Let me start with one tyrosine, Y59, on a surface loop of the target. The target is the molybdopterin synthase sulfur carrier subunit from bacteria, a small protein that supplies sulfur for making the molybdenum cofactor. In the starting antibody model, several heavy-chain residues crowd around that ring. Nearby are an apolar patch (F8, A54, A73, I75) and three arginines, R12, R50 and R57. Nobody has made or tested any of these antibodies: the structures are models, and every effect on binding is a prediction. Residues are numbered sequentially along each chain.

Target sequence: MTITVQFFALLRDRAGVGETKVSLPDGMTVEQAVDRLTAQFPAIVGAVSRIAFAVNREYADGQTILHDGDELALIPPVSGG

Starting design, heavy and light chains: VH: QVQLVQSGAEVKKPGSSVKVSCKASGGSISDYSISWVRQAPGQGLEWMGWIIPVIGKTNYAQKFQGRVIITADESSNTAYMELNSLKSEDTAVYYCAKDEIERVEEFYIPADGILDIWGQGTMVTVSS VL: DIVLTQTPLSLPVSLGDQASISCRSSQSLLDSDGDNDLHWYLQKPGQSPKLLIYKASNRDSGVPDRFSGSGSGTDFTLKISRVEAEDLGVYFCSQVDRYEPYTFGAGTKLELK

This is the structural model for those sequences.
Amino acid sequence: MTITVQFFALLRDRAGVGETKVSLPDGMTVEQAVDRLTAQFPAIVGAVSRIAFAVNREYADGQTILHDGDELALIPPVSGG
Amino acid sequence: QVQLVQSGAEVKKPGSSVKVSCKASGGSISDYSISWVRQAPGQGLEWMGWIIPVIGKTNYAQKFQGRVIITADESSNTAYMELNSLKSEDTAVYYCAKDEIERVEEFYIPADGILDIWGQGTMVTVSS
Amino acid sequence: DIVLTQTPLSLPVSLGDQASISCRSSQSLLDSDGDNDLHWYLQKPGQSPKLLIYKASNRDSGVPDRFSGSGSGTDFTLKISRVEAEDLGVYFCSQVDRYEPYTFGAGTKLELK
């Protein structure tokens, strides 16, 4: 399957892009997809200790199953505030 | 100081639905995320989902996806949790609890990851 | 999923005893800021949970100093230096991580012998 990954805030800076397409085995969860993304984007390691997810702009958890054509947003907390 | 007050205990039959309310005082629910957590008799705590009332968006635990509906009414300062297709295994005390929120570009998320204020709980008994 | 394992599940004590409760995480809870995102709640009999310790070692407002939290990474401990009757109940550890919005341990019941 192919999904679109969107990096927000700190994760955008560390990934060097705001958005990318990735190919994954069918039936992966959000958690499994993020684990593969840390291999492709090693600069995001350590920055993803606490993040929220959205799949097709609806909030999701790590157990949410992804499908072909999904958009996965990675939304980290910001410092301050 | 924020306080959360929940609706009273309910007895339900299998296959029915329940809707529990959680009214805030001493602060606006629009400033927080509201989570629902349940506790079956003699068991631990299980997170069900949250709502961020200011944007009306929810996040549901996968186990409850499709059965739970969490809503909020900012005018009454009240959040609601509806659980459908009830089974005996859904017999539990249902809690609402709050976390702070923060804005991340076009999204809002729970800020602290800490449930600092809890409602008193609502016992829901599902029996035939 | 992150699994939180609490030991013991039941801890019988006499008033005035020291008590020690363990929470072990299946993955490290240490974040990039050096904080451990592990929290402790106390649920007294017939009451809702209340926050006790946040980020492994910080007492919430109004929590007595006989409560202390410690640990890092995967192994965490809550200690009570002198158990009082008001400390009886069930203690839960909790975490929020990138994959799990709110995860709880199974609980440790602190009860009189």

Heavy-chain F107W, light-chain S32Y

We begin in the third heavy-chain loop. F107 packs on target F8, A54, Y59, A73 and I75. In the first light-chain loop, S32 sits just within reach of G46. The mutations are F107W/S32Y.

The pair brings a predicted gain and becomes the current lead. W107 keeps all five of the old contacts and adds R57, while Y32 packs on L10, R14 and G46 and hydrogen-bonds to R14. A larger aromatic surface in the apolar patch is a likely contributor, but the two mutations arrive together.

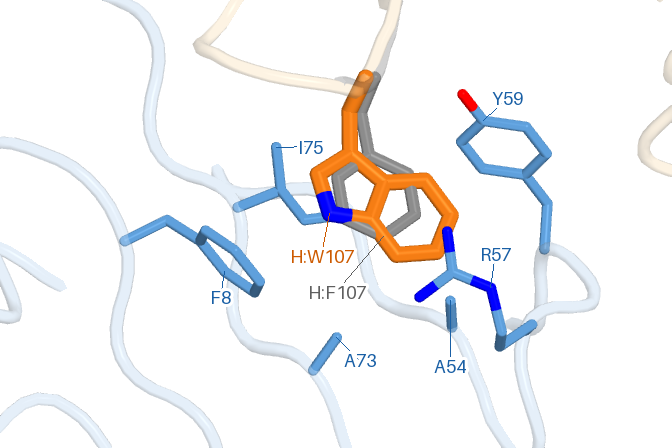
Heavy-chain F107W with target residues F8, A54, R57, Y59, A73 and I75; the old side chain is gray, the new one orange and the target blue. The close-ups each come from a single predicted structure, whose polar contacts are dashed; some don't hold up in repeat predictions, and the text doesn't count them.

Heavy-chain E102T, light-chain Y99E

Heavy-chain E102 packs on target P77 and V78, and its side chain hydrogen-bonds to the backbone of V78 and S79. Light-chain Y99 packs on E31, F53 and G62, with a backbone-to-backbone hydrogen bond to G62. Now we try E102T/Y99E.

Predicted affinity falls sharply, and the current lead stays. The model gives no reliable placement for this variant, so there are no new contacts to read. One plausible problem is that E99 puts a negative charge where the tyrosine sat near target E31.

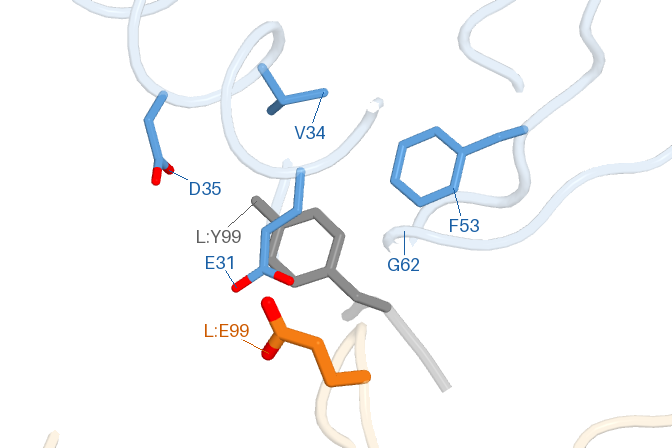
Light-chain Y99E, with target residues E31, V34, D35, F53 and G62.

Light-chain D35G, light-chain D37T

Both mutations fall in the first light-chain loop. D35 lies at the edge of the interface near target G80; D37 packs on R50 and forms a salt bridge with it. The design carries D35G/D37T.

It underperforms in silico, so the lead is unchanged. T37 still packs on R50, but without the salt bridge, and G35 makes no lasting contact. D31 moves onto R50, while Y32 loses R14. Weaker charge pairing at R50 may contribute, though the share of each mutation is unknown.

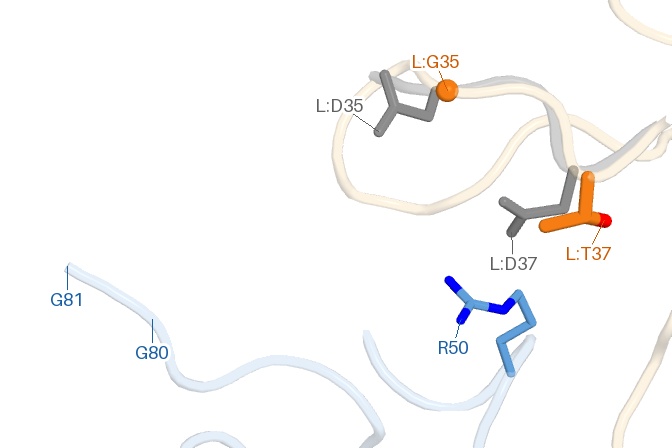
Light-chain D37T and D35G, with target residues R50, G80 and G81.

Light-chain D37N, light-chain Y99R

The same D37, with its salt bridge to target R50, is changed again, this time along with Y99, which packs on E31, F53 and G62. The mutations are D37N/Y99R.

Predicted affinity hardly moves, and the lead is kept. N37 packs on R50 without a salt bridge. R99 packs on S49, I51 and F53, and its backbone bonds to I51 and G62. Light-chain R98 also gains contacts with R50 and I51, while heavy-chain Q62 and I109 lose some. Gains and losses may cancel, so a missing salt bridge at position 37 need not be costly by itself.

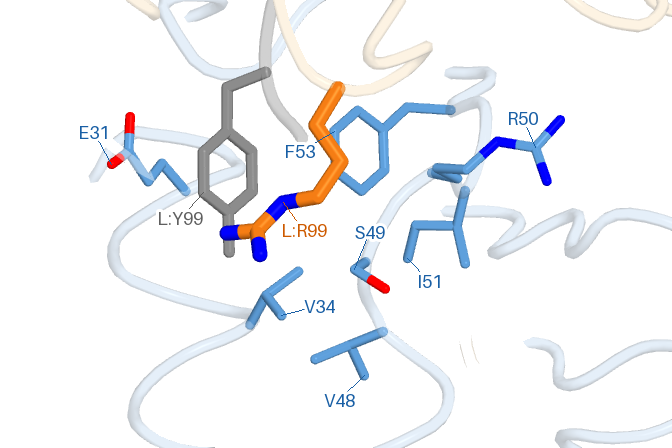
Light-chain Y99R, with target residues E31, V34, V48, S49, R50, I51 and F53.

Heavy-chain E102D, light-chain L30Y

Back to heavy-chain E102, which packs on target P77 and V78 and hydrogen-bonds to the backbone of V78 and S79. Light-chain L30 only grazes S49. The design is E102D/L30Y.

The pair is computed to be unfavorable, and the lead stands. D102 keeps V78 but loses P77 and S79; Y30 merely skims S49 and R50. Y32 picks up P77 and S79, yet heavy-chain W50 loses its packing on Y59. Aspartate's shorter side chain probably explains the reduced reach at 102, if not the whole result.

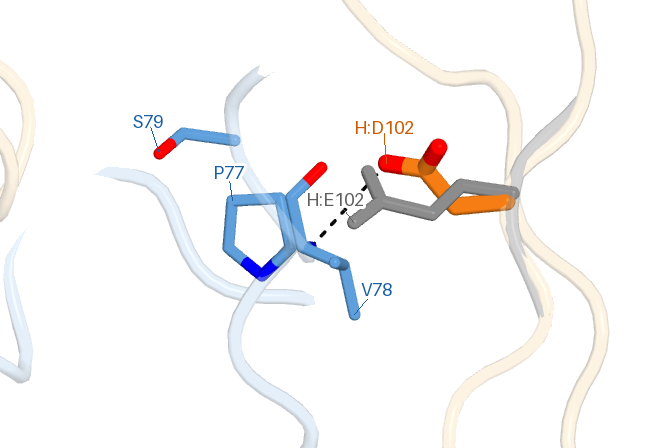
Heavy-chain E102D, with target residues P77, V78 and S79.

Heavy-chain W50F, heavy-chain N59Y

Two residues of the second heavy-chain loop, W50 and N59, both pack on the target's Y59. We mutate both: W50F/N59Y.

This is a predicted loss, so the current lead remains. F50 now only brushes target Y59. The new heavy-chain Y59 packs on target Y59, A60 and D61 and hydrogen-bonds to D61. Those added contacts evidently don't make up the difference in the prediction; the smaller ring at position 50 is one likely reason.

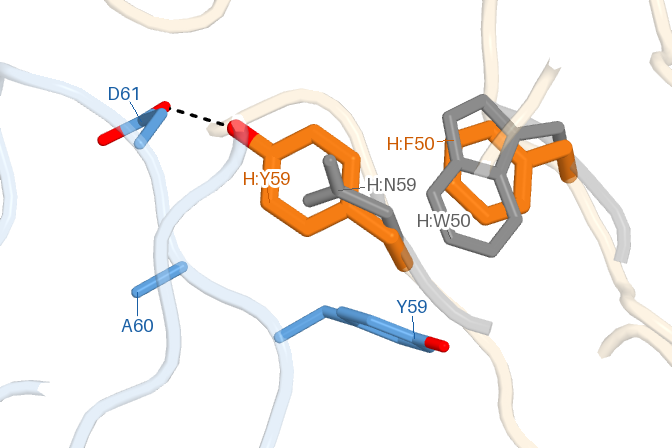
Heavy-chain N59Y and W50F, with target residues Y59, A60 and D61.

Heavy-chain N59H, heavy-chain V104F

Heavy-chain N59 packs on target Y59, and V104, in the third loop, packs on I75 and V78. The mutations are N59H/V104F.

Together they are predicted to destabilize the complex badly, and the lead is retained. No dependable pose emerges, so the contacts can't explain the loss. Phenylalanine is much bulkier than valine and may not fit, but histidine could share the blame.

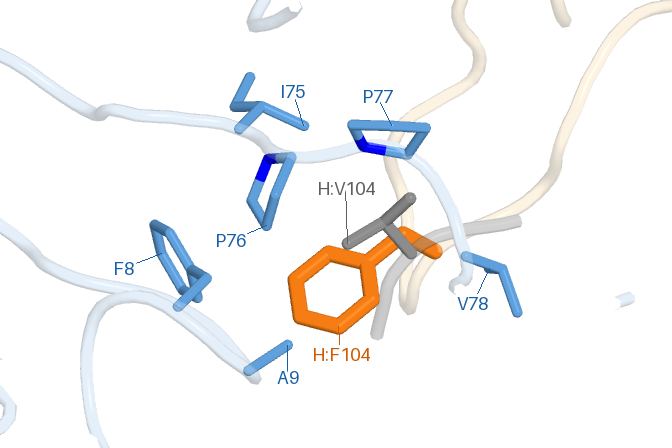
Heavy-chain V104F, with target residues F8, A9, I75, P76, P77 and V78.

Heavy-chain W107P, light-chain D97N

In the current lead, heavy-chain W107 packs on target F8, A54, R57, Y59, A73 and I75. Light-chain D97 lies near R50 with little contact. Here we test W107P/D97N.

A large predicted loss follows, and the lead holds. Again the variant has no trustworthy placement. Proline removes the broad aromatic surface from the apolar patch, a likely cause given how little D97 was touching.

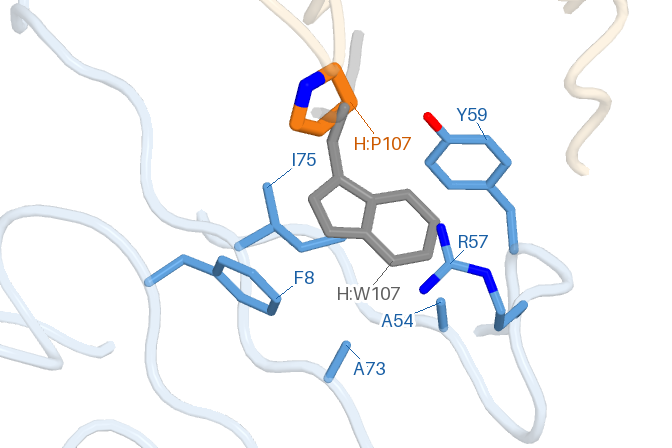
Heavy-chain W107P, laid onto the earlier design's pose, with target residues F8, A54, R57, Y59, A73 and I75.

Light-chain Y32S, light-chain V96A

Light-chain Y32 packs on target L10, R14 and G46 and hydrogen-bonds to R14. V96 sits loosely against R50. Both are trimmed: Y32S/V96A.

The computed effect is close to neutral, and the lead is not replaced. S32 makes a backbone hydrogen bond to S49, and A96 has no steady contact. Elsewhere, heavy-chain V104 gains P76 and light-chain D31 gains R50, while heavy-chain E102 loses P77. Either these two side chains matter little, or the shifts around them compensate.

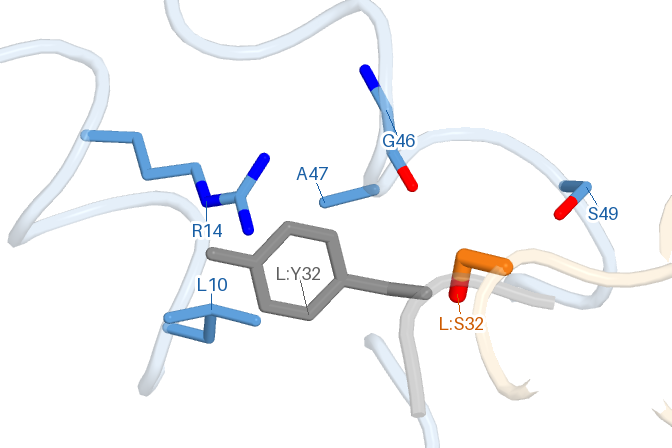
Light-chain Y32S, with target residues L10, R14, G46, A47 and S49.

Heavy-chain N59M, light-chain D37E

Heavy-chain N59 packs on target Y59; light-chain D37 packs on R50 and forms a salt bridge with it. The mutations are N59M/D37E.

This design outperforms the lead in silico and replaces it. M59 packs on target Y59, A60 and D61. E37 packs on R50, though this model shows no salt bridge, and D33 loses its hydrogen bond to the backbone of G80. Methionine's longer, apolar side chain may cover more of the Y59 loop, but the gain belongs to the pair.

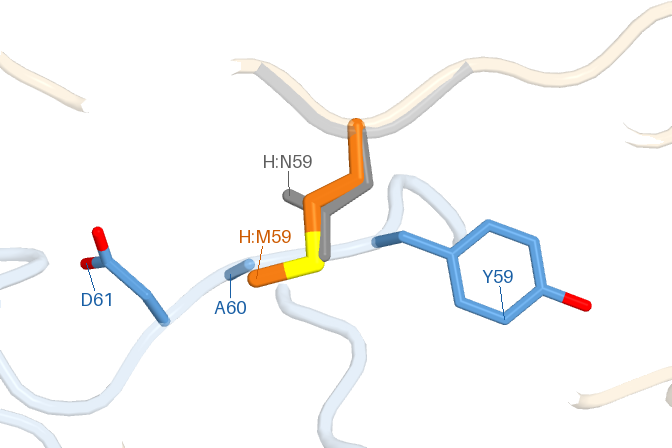
Heavy-chain N59M, with target residues Y59, A60 and D61.

Heavy-chain W50L, heavy-chain T58W

Heavy-chain W50 packs on target Y59, and its neighbor in the same loop, T58, only just reaches that ring. We look at W50L/T58W.

Predicted affinity falls by a wide margin; the lead is untouched. Neither L50 nor W58 keeps a steady contact with the target. Losing the aromatic ring at position 50 is a reasonable suspect, and the tryptophan placed at 58 doesn't stand in for it.

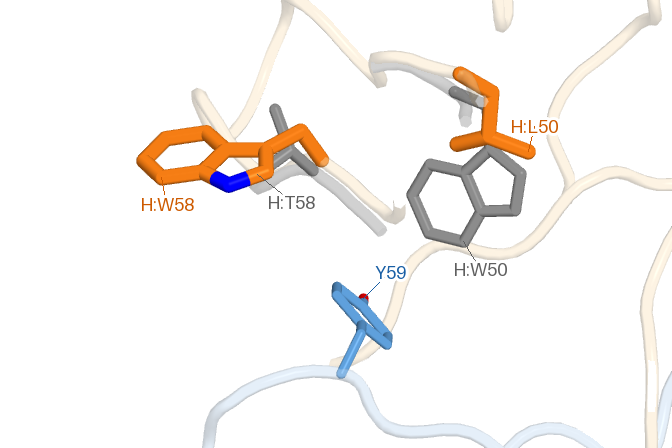
Heavy-chain W50L and T58W, with target residue Y59.

Light-chain R98H, light-chain E100S

In the third light-chain loop, R98 packs on target F53 and forms a backbone-to-backbone hydrogen bond with S49. E100 hovers near Q63. The design has R98H/E100S.

The pair is predicted to stabilize the complex and becomes the current lead. H98 packs on S49, R50, I51 and F53, and its side chain hydrogen-bonds to the backbone of I51. S100 comes close to D61, and Y99 now packs on I51 and A52. Histidine's smaller polar ring seems to suit this strand edge, though E100S may also help.

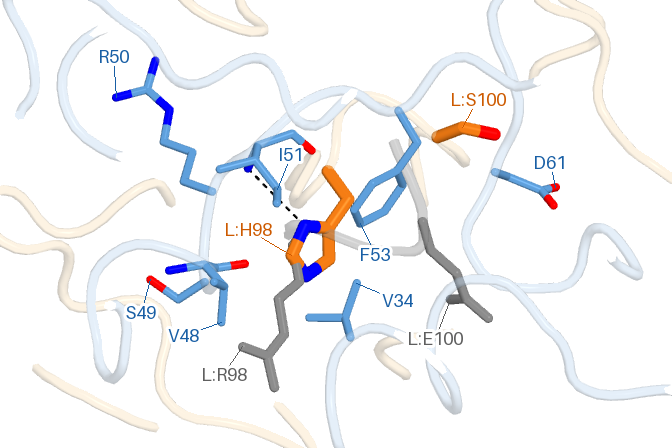
Light-chain R98H and E100S, with target residues V34, V48, S49, R50, I51, F53 and D61.

Heavy-chain M59W, light-chain Y32S

Heavy-chain M59 now packs on target Y59 and A60, and light-chain Y32 on G46. The mutations are M59W/Y32S.

The result is strongly unfavorable by computation, and the lead carries on. W59 packs on A60 and D61 but loses target Y59. S32 hydrogen-bonds to the backbone of G46, and H98 loses its bond to I51. Since Y32S was tolerated in an earlier pair, the bulky W59 is the likelier culprit, though not a proven one.

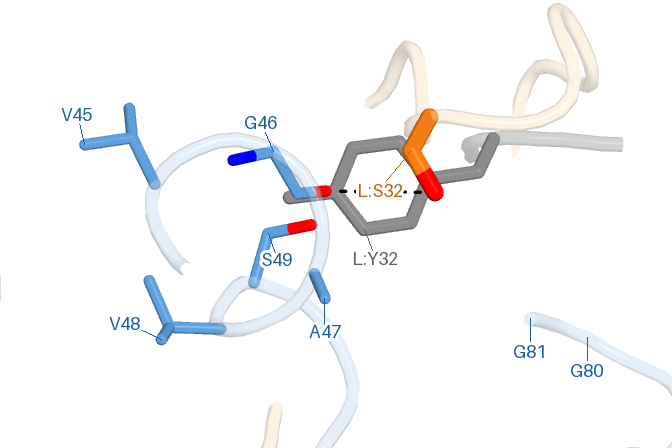
Light-chain Y32S, with target residues V45, G46, A47, V48, S49, G80 and G81.

Heavy-chain W107I, light-chain H98Y

Heavy-chain W107 still fills the patch of target F8, A54, R57, Y59, A73 and I75. Light-chain H98 packs on S49, R50, I51 and F53 and hydrogen-bonds to the backbone of I51. We change both, W107I/H98Y.

The complex is predicted to be much weaker, and the lead survives. The model can't place this variant reliably. Isoleucine is apolar but not aromatic, which may leave the patch poorly filled; what Y98 does on its own stays unknown.

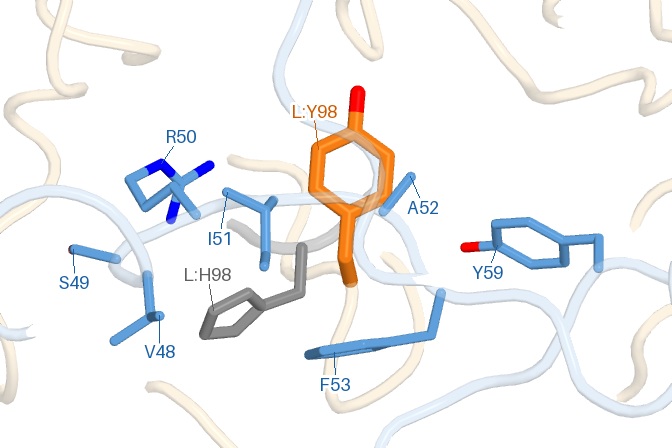
Light-chain H98Y, with target residues V48, S49, R50, I51, A52, F53 and Y59.

Heavy-chain M59N, light-chain E37D

Heavy-chain M59 packs on target Y59 and A60; light-chain E37 packs on R50 and pairs with its charge. This design restores the starting residues at both positions: M59N/E37D.

The prediction barely changes, and the lead is kept. N59 still packs on target Y59 but no longer on A60, and D37 keeps both the packing and the salt bridge with R50. The preserved contacts probably account for the tie. It also suggests that the earlier gain from the reverse pair depends on its surroundings.

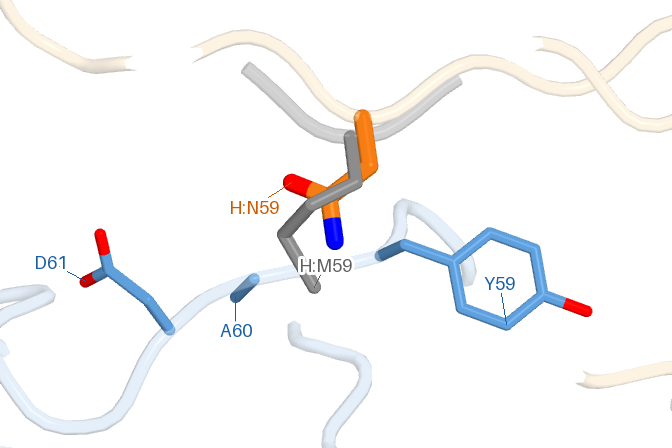
Heavy-chain M59N, with target residues Y59, A60 and D61.

Heavy-chain E102Y, light-chain D97L

Heavy-chain E102 packs on target P77 and V78 and hydrogen-bonds to the backbone of V78 and S79, and to S79's side chain. Light-chain D97 has no steady contact. The mutations are E102Y/D97L.

In silico the design performs on a par with the lead, which stays. Y102 packs only on V78, whereas L97 packs on R50 and makes a backbone hydrogen bond to it. The new light-chain contacts may offset the heavy-chain losses.

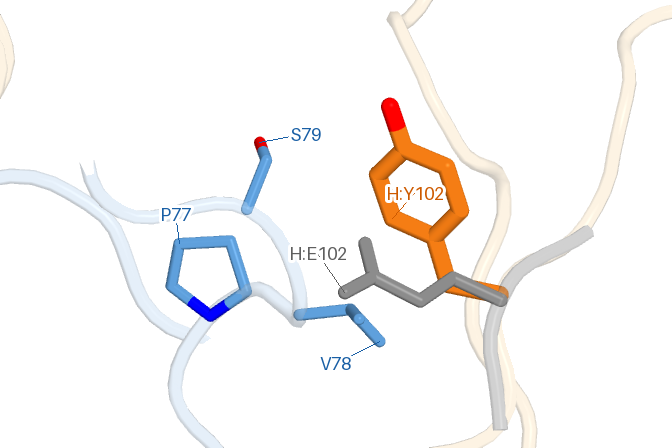
Heavy-chain E102Y, with target residues P77, V78 and S79.

Heavy-chain W107Y, light-chain S100K

Heavy-chain W107 touches target F8, A54, R57, Y59, A73 and I75, while light-chain S100 sits close to D61. We try W107Y/S100K.

The design underperforms, with a predicted loss, and does not displace the lead. Y107 keeps every contact except R57. K100 only nears Q63, and light-chain H98 and Y99 both lose I51. Tyrosine is aromatic but smaller and more polar than tryptophan, which may cost something here; K100 could contribute too.

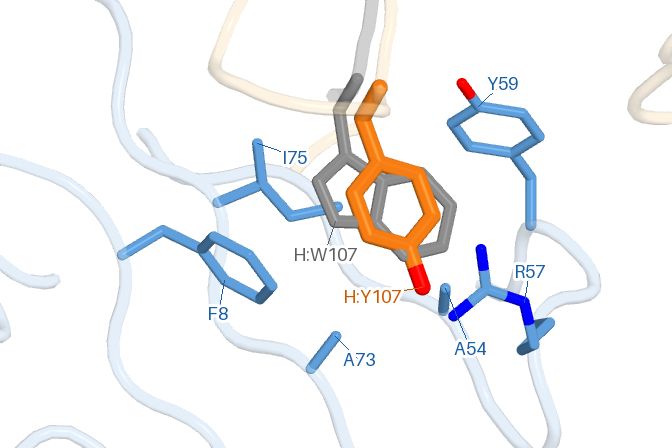
Heavy-chain W107Y, with target residues F8, A54, R57, Y59, A73 and I75.

The overall best

The best design is the one that introduced light-chain R98H/E100S. It carries heavy-chain N59M/F107W and light-chain S32Y/D37E/R98H/E100S, and its predicted gain over the start is large.

Best design, heavy and light chains: VH: QVQLVQSGAEVKKPGSSVKVSCKASGGSISDYSISWVRQAPGQGLEWMGWIIPVIGKTMYAQKFQGRVIITADESSNTAYMELNSLKSEDTAVYYCAKDEIERVEEWYIPADGILDIWGQGTMVTVSS VL: DIVLTQTPLSLPVSLGDQASISCRSSQSLLDYDGDNELHWYLQKPGQSPKLLIYKASNRDSGVPDRFSGSGSGTDFTLKISRVEAEDLGVYFCSQVDHYSPYTFGAGTKLELK

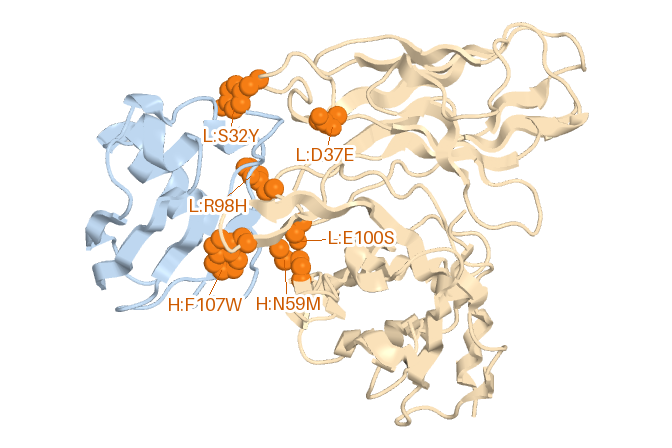
The whole modelled complex, target pale blue and antibody pale orange, with the side chains that differ from the start as orange spheres.

What this target wants

The predictions favor a large aromatic residue at heavy-chain 107, set into the patch of F8, A54, A73 and I75 beside Y59. Tryptophan does best; tyrosine, isoleucine and proline all appear in losing pairs. Heavy-chain W50 also looks worth keeping against Y59, since both replacements lose, each alongside another mutation.

At heavy-chain 59, methionine and asparagine both work, while the pairs containing tyrosine, histidine or tryptophan do worse. At 102, a side chain with enough reach for V78 seems useful: glutamate and tyrosine hold up, whereas the aspartate and threonine pairs lose. V104 is best left alone until phenylalanine is tried by itself.

Around R50, an acid at light-chain 37 is a sensible choice, and aspartate and glutamate look interchangeable. Neutral asparagine is tolerated in one pair, so the charge is helpful at most, not essential. Histidine at 98 is favored next to S49 and I51, with its partner E100S sharing the credit. Position 32 looks permissive.

Heavy-chain E105 and E106, never varied here, pair with R12 and R57 in the model, and opposite charge is a sound reason to keep them. Above all, the predictions advise against shrinking the aromatic residues that meet Y59 and the apolar patch beside it.